# Editing a minibinder against a Spirochaetota histidine kinase

Target, a histidine kinase from Spirochaetota (possibly a single domain of it): MNSSAQSCVLIVEDEDSIRLTLRDYLKNKGYNVIVASDGVGAIKQLLDNDVALIVSDYRMDTLGGDYWIRFLKEYCRDKRVIITSGFLKPEFPIPFPVLYKPFDYSELERMIAEALRGNGVGQ

Starting minibinder: SKQEALKQLLFLGFILRFIYPVDMEEEEVEKLDKLEKKLMKNMKKATKEEVEELYNLVKKWVEKVEDEPIKKEFKRKLKEAKKLMQ

In silico complex, binder last:
């Protein structure tokens, strides 16, 4: 029985050029990638797809950082999360790995690969 | 189908609570929160009774929405979800 199921990665980023560039970079590395431009779109993607890993910018204007972090913590417990942020140190603890901007895409890809090695990686 | 209805009801519940907050009794907020957490964890095993309970809680929330165009749109989506439950 040949299983080719790849863990689905959701990229949440409001800047179009960054979002599409990250998507294309990671797809070229062999990841199954879907995208959303804000928290509403991200929730829809999460409900419509079996997402294993979420890579999300910390500051999501529509939902605010506190609401979005709380949503991820409370309702996405079976998923891995990586937060990207432009702040050197956030004012409150973020309960997920944080990748601070600026970062190399290869650095993000390494974090994604490590996160997917857990229970959420395809079988 | 039940699964399509569940997805729509969870979406409405999350949007209402996090994006369009309304003045609801704390007890009903807690009921919705607990149910949404349970169903989100394993949507495929949701029972018909749980989906119906989610529908009723989300419906109560929609009735409290003050913005009439938004309320009307949510009511329409709620009717769609109800049809999918059968």
């Amino acid at each position: 029985m040949n299983s080719s199921a790849q863990s689905c990665v959701l990229i949440v980023e409001d800047e179009d050029s960054i979002r599409l560039t990250l998507r294309d970079y990671l797809k070229n590395k062999g990841y199954n990638v879907i995208v959303a431009s804000d928290g509403v779109g991200a929730i829809k993607q999460l409900l419509d797809n079996d997402v294993a890993l979420i890579v999300s910018d910390y500051r999501m204007d529509t939902l605010g950082g506190d609401y979005w972090i709380r949503f991820l913590k409370e309702y996405c417990r079976d998923k891995r999360v990586i937060i990207t942020s432009g702040f050197l140190k956030p004012e409150f603890p973020i309960p997920f790995p944080v990748l601070y901007k600026p970062f190399d895409y290869s650095e993000l890809e390494r974090m994604i690969a490590e996160a997917l090695r857990g229970n959420g990686v395809g079988q | 189908s039940k699964q399509e209805a569940l997805k729509q009801l969870l979406f409405l519940g999350f949007i209402l609570r996090f994006i369009y907050p309304v003045d609801m009794e704390e007890e009903e907020v807690e009921k919705l929160d607990k149910l949404e957490k349970k169903l989100m964890k394993n949507m495929k095993k949701a029972t018909k009774e749980e989906v119906e309970e989610l529908y009723n809680l989300v419906k109560k929330w929609v009735e409290k929405v003050e913005d009439e165009p938004i309320k009307k749109e949510f009511k329409r989506k709620l009717k769609e979800a109800k049809k999918l439950m059968q």

All structures and effects on binding described here were computed, and none has been tested by experiment.

## Step 1: Leu10→Met and Lys37→Arg

Leu10→Met in the binder's first helix and Lys37→Arg in its second left predicted binding about the same. Met10 lay against target Leu47, as leucine had. Arg37 still touched target Tyr75 but lost the lysine's salt bridge to target Glu74, while binder Met43 settled against Leu47. The starting design remained the current lead.

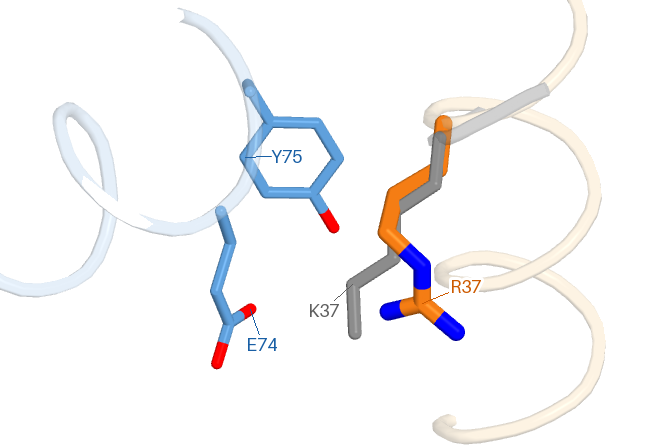
Lys37→Arg beside target Glu74 and Tyr75, with the old side chain gray, the new one orange and target residues blue. In every panel, a dashed line is a polar contact in that particular model; the text counts only contacts that most of the models share.

## Step 2: Met43→Gln

Met43→Gln, in a binder loop, gave a predicted loss and was set aside. The methionine had only grazed target Leu47, and the variant could not be placed on the target with confidence. So faint an original contact does little to explain the result.

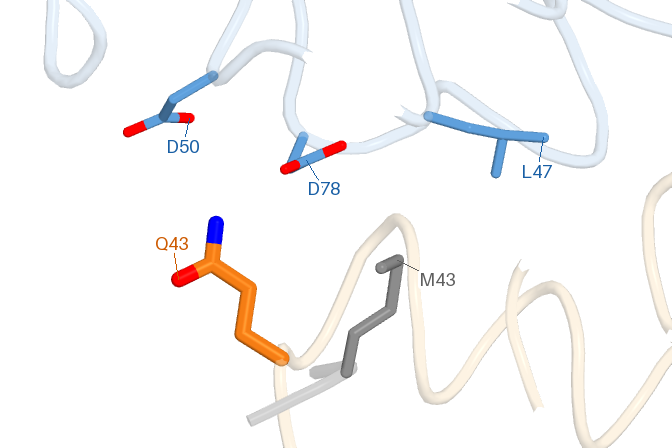
Met43→Gln laid onto the earlier design's pose, with target Leu47, Asp50 and Asp78.

## Step 3: Tyr20→Leu

The binder loop edit Tyr20→Leu was predicted to diminish binding and was not kept. Tyr20 had made no lasting contact with the target, yet the variant had no reliable pose. The contacts offer no explanation.

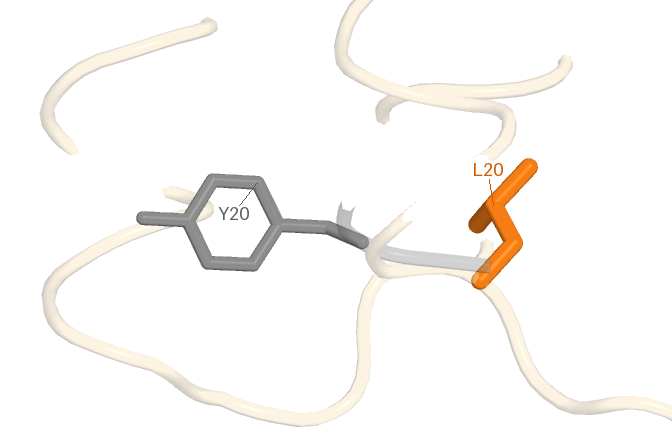
Tyr20→Leu laid onto the earlier design's pose, with no target residue close enough to draw.

## Step 4: Phe14→Leu and Phe18→Thr

With Phe14→Leu and Phe18→Thr in its first helix, the binder was predicted to bind more weakly. Phe14 had rested on target Ile43, Phe71 and Tyr75, and Phe18 on target Tyr67, Phe71 and Tyr75. The variant's placement was uncertain. Removing both rings may have left this largely aromatic patch poorly covered, though neither edit could be blamed individually. The pair was dropped.

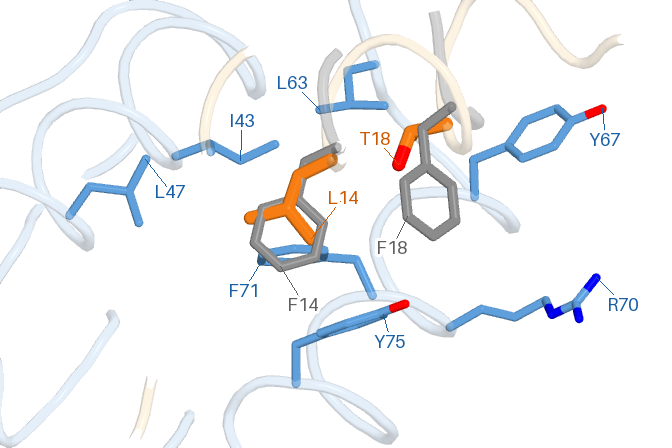
Phe14→Leu and Phe18→Thr with target Ile43, Leu47, Leu63, Tyr67, Arg70, Phe71 and Tyr75.

## Step 5: Ile15→Tyr

Ile15→Tyr, also in the binder's first helix, was predicted to be damaging. Isoleucine had made a compact hydrophobic contact with target Val40, whereas the tyrosine variant found no dependable pose. A long ring with a polar tip may have been too much for that spot. Ile15 stayed.

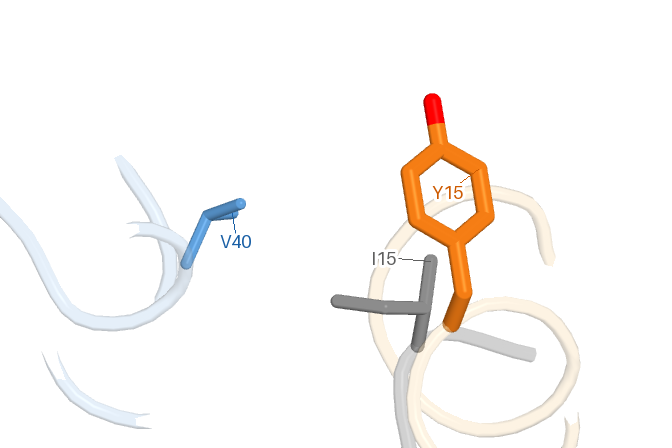
Ile15→Tyr beside target Val40.

## Step 6: Phe14→Leu and Met43→Gln

Combining Phe14→Leu and Met43→Gln in the binder brought a predicted gain, and this design became the current lead. Leu14 kept the ring's contacts with target Ile43, Phe71 and Tyr75, while Gln43 had no steady partner. Binder Ile15 now reached target Ile43, binder Ile19 reached target Gly39, and binder Arg17 formed a salt bridge with target Glu74. Binder Leu10, Phe18 and Lys37 lost touch with target Leu47, Tyr67 and Tyr75, respectively.

Since Met43→Gln alone had been a predicted loss, Leu14 appeared to make the difference in this background. The smaller side chain may have let the helix seat differently.

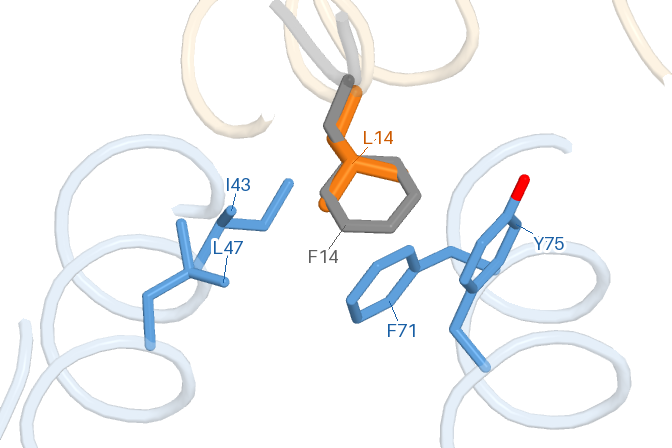
Phe14→Leu among target Ile43, Leu47, Phe71 and Tyr75.

## Step 7: Leu14→Val and Pro21→Phe

A large predicted loss followed the binder edits Leu14→Val and Pro21→Phe, and neither was retained. Leu14 had spanned target Ile43, Phe71 and Tyr75, and Pro21, in a loop, had lain against target Leu63 and Tyr67. No convincing pose emerged. Valine is shorter and less suited to helices than leucine, and replacing proline frees the backbone, so either edit could have been responsible.

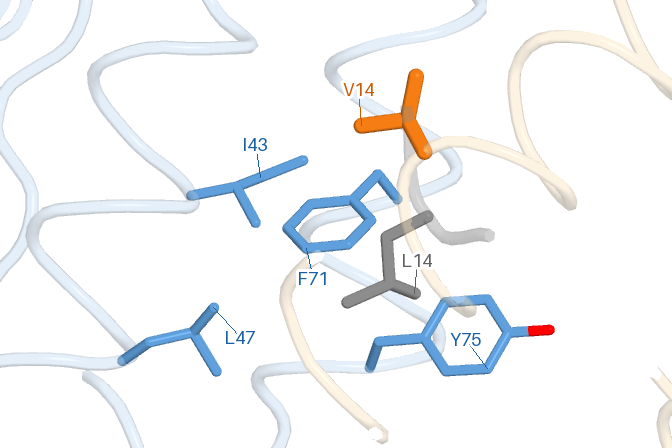
Leu14→Val with target Ile43, Leu47, Phe71 and Tyr75.

## Step 8: Phe11→Asp

Phe11→Asp in the binder's first helix was predicted to weaken binding. The ring had covered target Val40, Ile43, Lys44 and Leu47. Aspartate touched only Val40, and the binder took a different pose. A short, charged side chain probably could not cover this mostly nonpolar surface, even with Lys44 offering an opposite charge. The current lead kept Phe11.

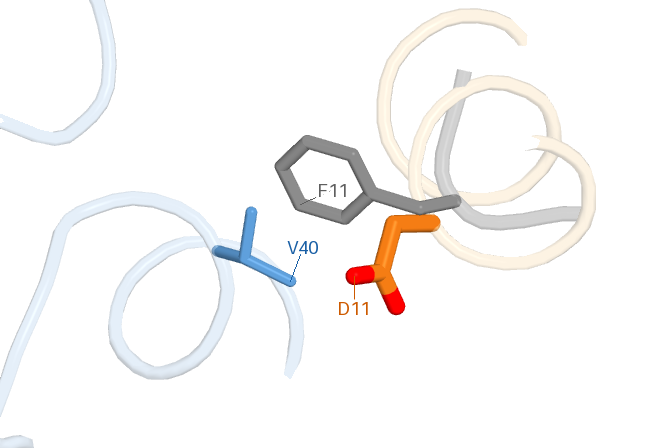
Phe11→Asp beside target Val40, with the old binder laid onto the new pose.

## Step 9: Phe11→Tyr and Arg17→His

Phe11→Tyr and Arg17→His, both in the binder's first helix, were predicted to diminish binding sharply. The variant had no trustworthy pose. Arg17 had supplied a salt bridge to target Glu74 and a hydrogen bond to target Tyr75, which the shorter, mostly neutral histidine would struggle to reproduce. Tyrosine's hydroxyl may also have fitted poorly near target Val40 and Leu47. Both edits were discarded, their effects unresolved.

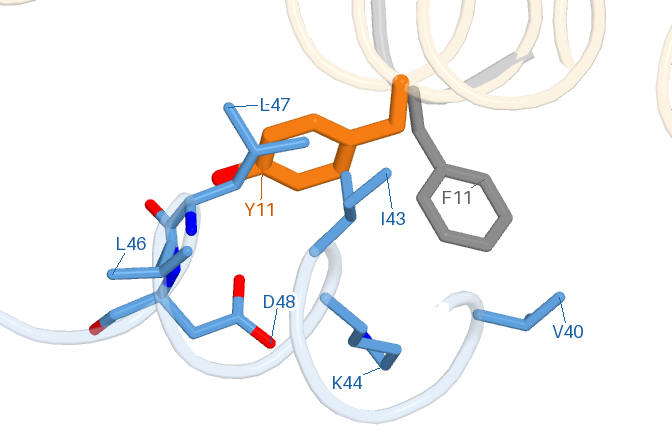
Phe11→Tyr laid onto the earlier design's pose, with target Val40, Ile43, Lys44, Leu46, Leu47 and Asp48.

## Step 10: Phe11→Glu and Met40→Glu

The binder carrying Phe11→Glu and Met40→Glu was predicted to bind more weakly than the current lead and went no further. Glu11 touched target Lys44 and Leu47 but not Val40 or Ile43. In the second helix, Glu40 gave up methionine's contact with Leu47 and paired with target Lys79, close to the like charge of target Asp78. Binder Lys41 also lost its salt bridge to Asp78. The new ion pair apparently did not make up for these changes.

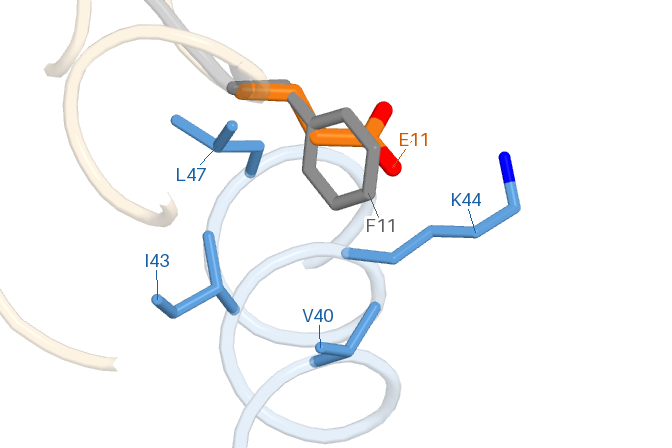
Phe11→Glu with target Val40, Ile43, Lys44 and Leu47.

## Step 11: Phe11→Thr and Phe18→Leu

Together, the binder edits Phe11→Thr and Phe18→Leu were predicted to be severely damaging. Phe11 had covered the target helix from Val40 to Leu47, and Phe18 had met target Arg70, Phe71 and Tyr75. With both rings replaced by smaller side chains, the binder could not be positioned reliably, plausibly because too much packing was gone. The current lead stood.

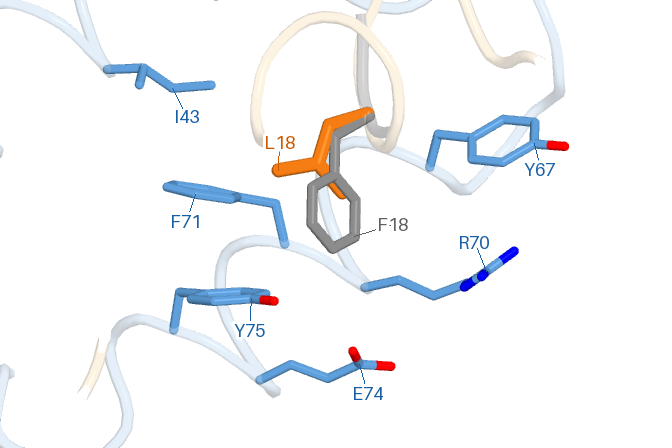
Phe18→Leu laid onto the earlier design's pose, with target Ile43, Tyr67, Arg70, Phe71, Glu74 and Tyr75.

## Step 12: Phe18→Ile and Met40→Phe

Pairing Phe18→Ile with Met40→Phe in the binder produced a large predicted loss, so the pair was left behind. The modeled complex was too uncertain to show what replaced Phe18's contacts with target Arg70, Phe71 and Tyr75, or Met40's with target Leu47. Isoleucine lacks a flat face to lay against those rings, but this step alone could not separate the edits.

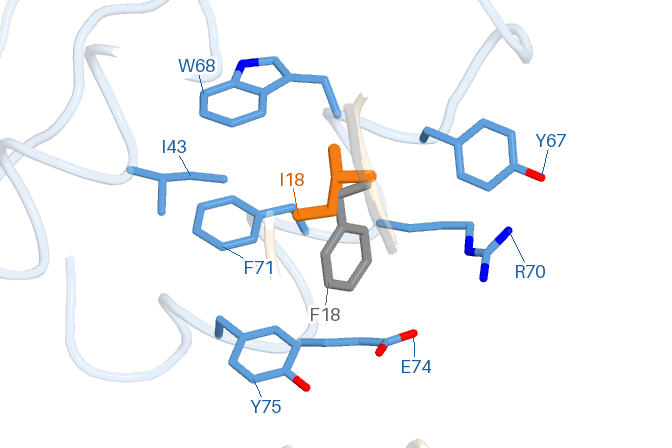
Phe18→Ile laid onto the earlier design's pose, with target Ile43, Tyr67, Trp68, Arg70, Phe71, Glu74 and Tyr75.

## Step 13: Phe18→Trp

Binder Phe18→Trp was predicted to diminish binding. Tryptophan still met target Arg70 and Phe71, but touched Glu74 in place of Tyr75. Binder Lys7 and Leu14 lost contact with target Leu47 and Phe71, respectively, and binder Arg17 lost its hydrogen bond to Tyr75. The larger ring seemed to disturb the seating of the helix. Phe18 was retained.

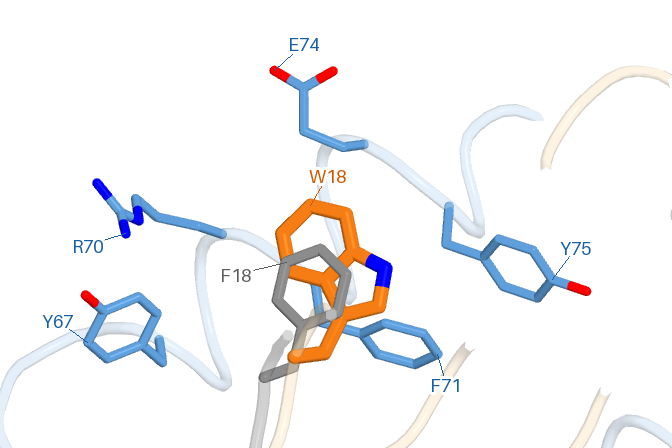
Phe18→Trp with target Tyr67, Arg70, Phe71, Glu74 and Tyr75.

## Step 14: Phe11→His and Glu36→Ala

Phe11→His and Glu36→Ala were predicted to be advantageous, and the binder carrying both became the current lead. His11 preserved the packing on target Ile43, Lys44 and Leu47 and hydrogen-bonded to the backbone of target Val40. In the second helix, Ala36 touched target Tyr75 as glutamate had. Binder Leu10 and Leu39 gained contact with Leu47, and binder Met40 with Tyr75, while binder Lys7, Ile15 and Lys41 lost some contacts.

Histidine offers a flat ring that can also hydrogen-bond, and alanine favors helices and removes a charge beside an aromatic surface. Either or both may have helped.

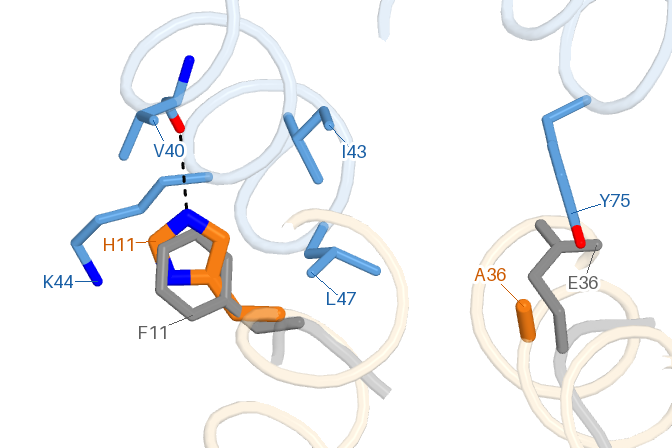
Phe11→His and Glu36→Ala with target Val40, Ile43, Lys44, Leu47 and Tyr75.

## Step 15: Met40→Phe

On its own, binder Met40→Phe was predicted to boost binding, making this the current lead. Methionine had touched target Leu47 and Tyr75. The ring kept these and extended to target Leu46 and Phe71, although binder Leu14 lost contact with Leu47. Phenylalanine probably filled the hydrophobic space between the target helices more completely. This pointed to Phe18→Ile as the likelier problem in step 12, though the background had since changed.

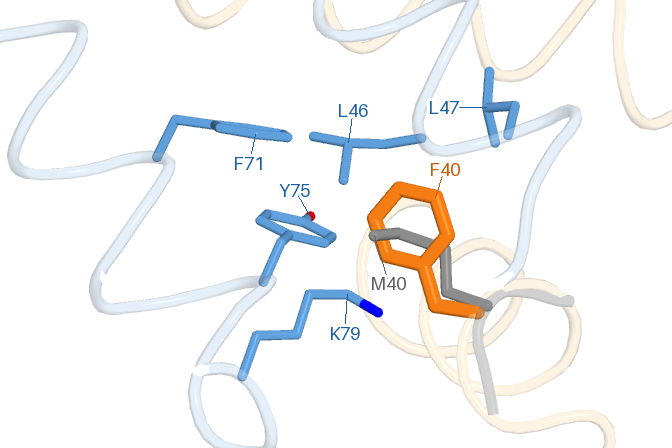
Met40→Phe among target Leu46, Leu47, Phe71, Tyr75 and Lys79.

## Step 16: Asp33→Ile and Phe40→Met

With Asp33→Ile and Phe40→Met in its second helix, the binder was predicted to bind much more weakly. Asp33 had hydrogen-bonded to target Tyr75, despite lying near the like charge of target Glu74, and Ile33 merely brushed Tyr75. Met40 made only glancing contact with target Leu46, Leu47, Tyr75 and Lys79, and binder Arg17 lost its hydrogen bond to Tyr75. New contacts from binder Leu14 and Lys37 apparently could not offset the lost ring and hydrogen bonds. Neither edit was kept.

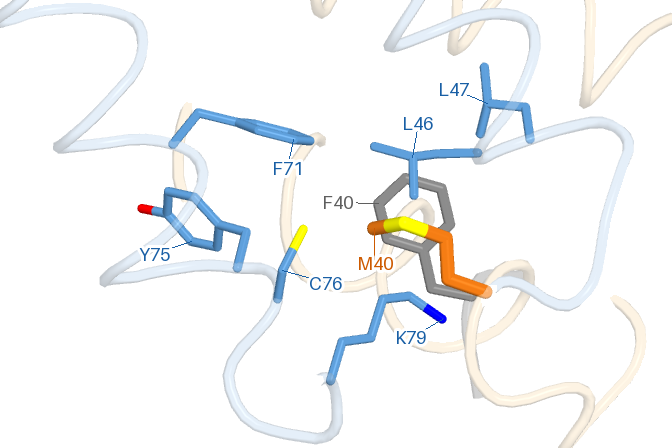
Phe40→Met with target Leu46, Leu47, Phe71, Tyr75, Cys76 and Lys79.

## Step 17: Tyr20→Glu and Glu25→Asp

The binder loop edits Tyr20→Glu and Glu25→Asp yielded a predicted gain and were carried into the current lead. Tyr20 had only skimmed target Val40, and neither new residue made a persistent target contact. Binder Lys37 gained packing on target Glu74 and Tyr75, while binder Arg17 lost its hydrogen bond to Tyr75. An indirect effect through the loop was possible, but the contacts did not account for the outcome.

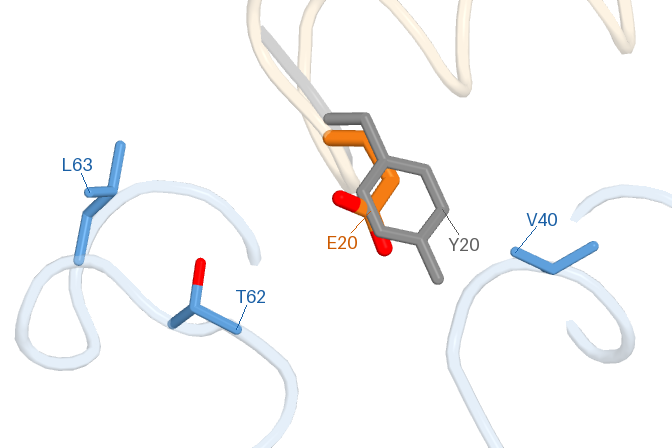
Tyr20→Glu with target Val40, Thr62 and Leu63.

## Step 18: Gln43→Leu

Gln43→Leu in the binder was predicted to be tolerated, with no clear change in binding. Glutamine had by now formed a hydrogen bond to the backbone of target Leu47, and leucine packed against that residue instead. The two interactions seemed roughly interchangeable, and the current lead kept Gln43.

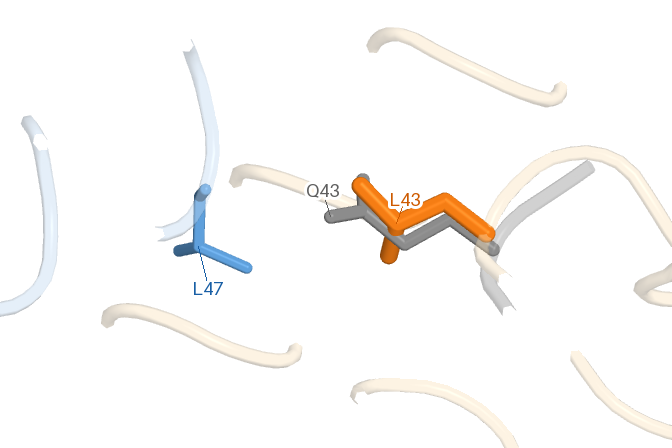
Gln43→Leu beside target Leu47.

## The final design

The best design came from step 17 and carried Phe11→His, Phe14→Leu, Tyr20→Glu, Glu25→Asp, Glu36→Ala, Met40→Phe and Met43→Gln. It was predicted to bind far more tightly than the starting design, with a confidently modeled interface.

Final sequence: SKQEALKQLLHLGLILRFIEPVDMDEEEVEKLDKLAKKLFKNQKKATKEEVEELYNLVKKWVEKVEDEPIKKEFKRKLKEAKKLMQ

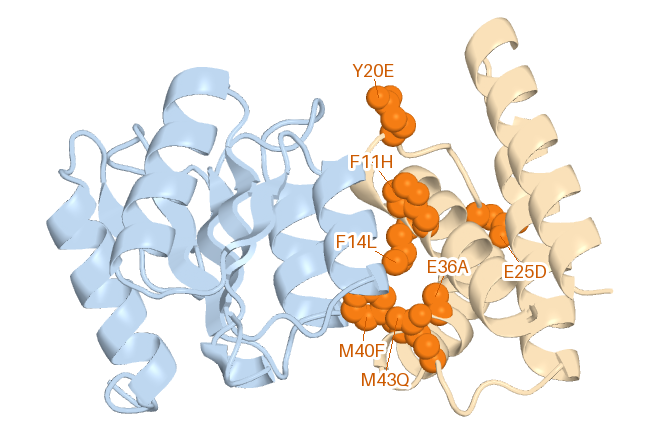
The whole final complex, with the target pale blue, the binder pale orange and side chains that differ from the start as orange spheres.

## What this target wants from a binder

The predictions favor well-fitted nonpolar side chains across the target surface formed by Val40, Ile43, Leu46, Leu47, Tyr67, Phe71 and Tyr75. Binder positions 11, 14, 18 and 40 carry the center of this interface. Position 11 suits phenylalanine or histidine, the latter adding a backbone hydrogen bond. Position 14 favors leucine, at least alongside Gln43, and positions 18 and 40 favor phenylalanine. Binder Leu10, Ile15, Ile19, Pro21 and Ala36 extend the packing.

Polar contacts surround this center. Binder Asp33 hydrogen-bonds to target Tyr75, and binder Lys7 and Lys37 pair with target Asp48 and Glu74, respectively. Binder position 43 accepts glutamine or leucine in the final background.

The predictions argue against aspartate at binder position 11, tyrosine at 15, tryptophan at 18 and leucine at 20. Glutamate at 11 or 40 and smaller side chains at 18 also look unfavorable, although these were tried only alongside other edits.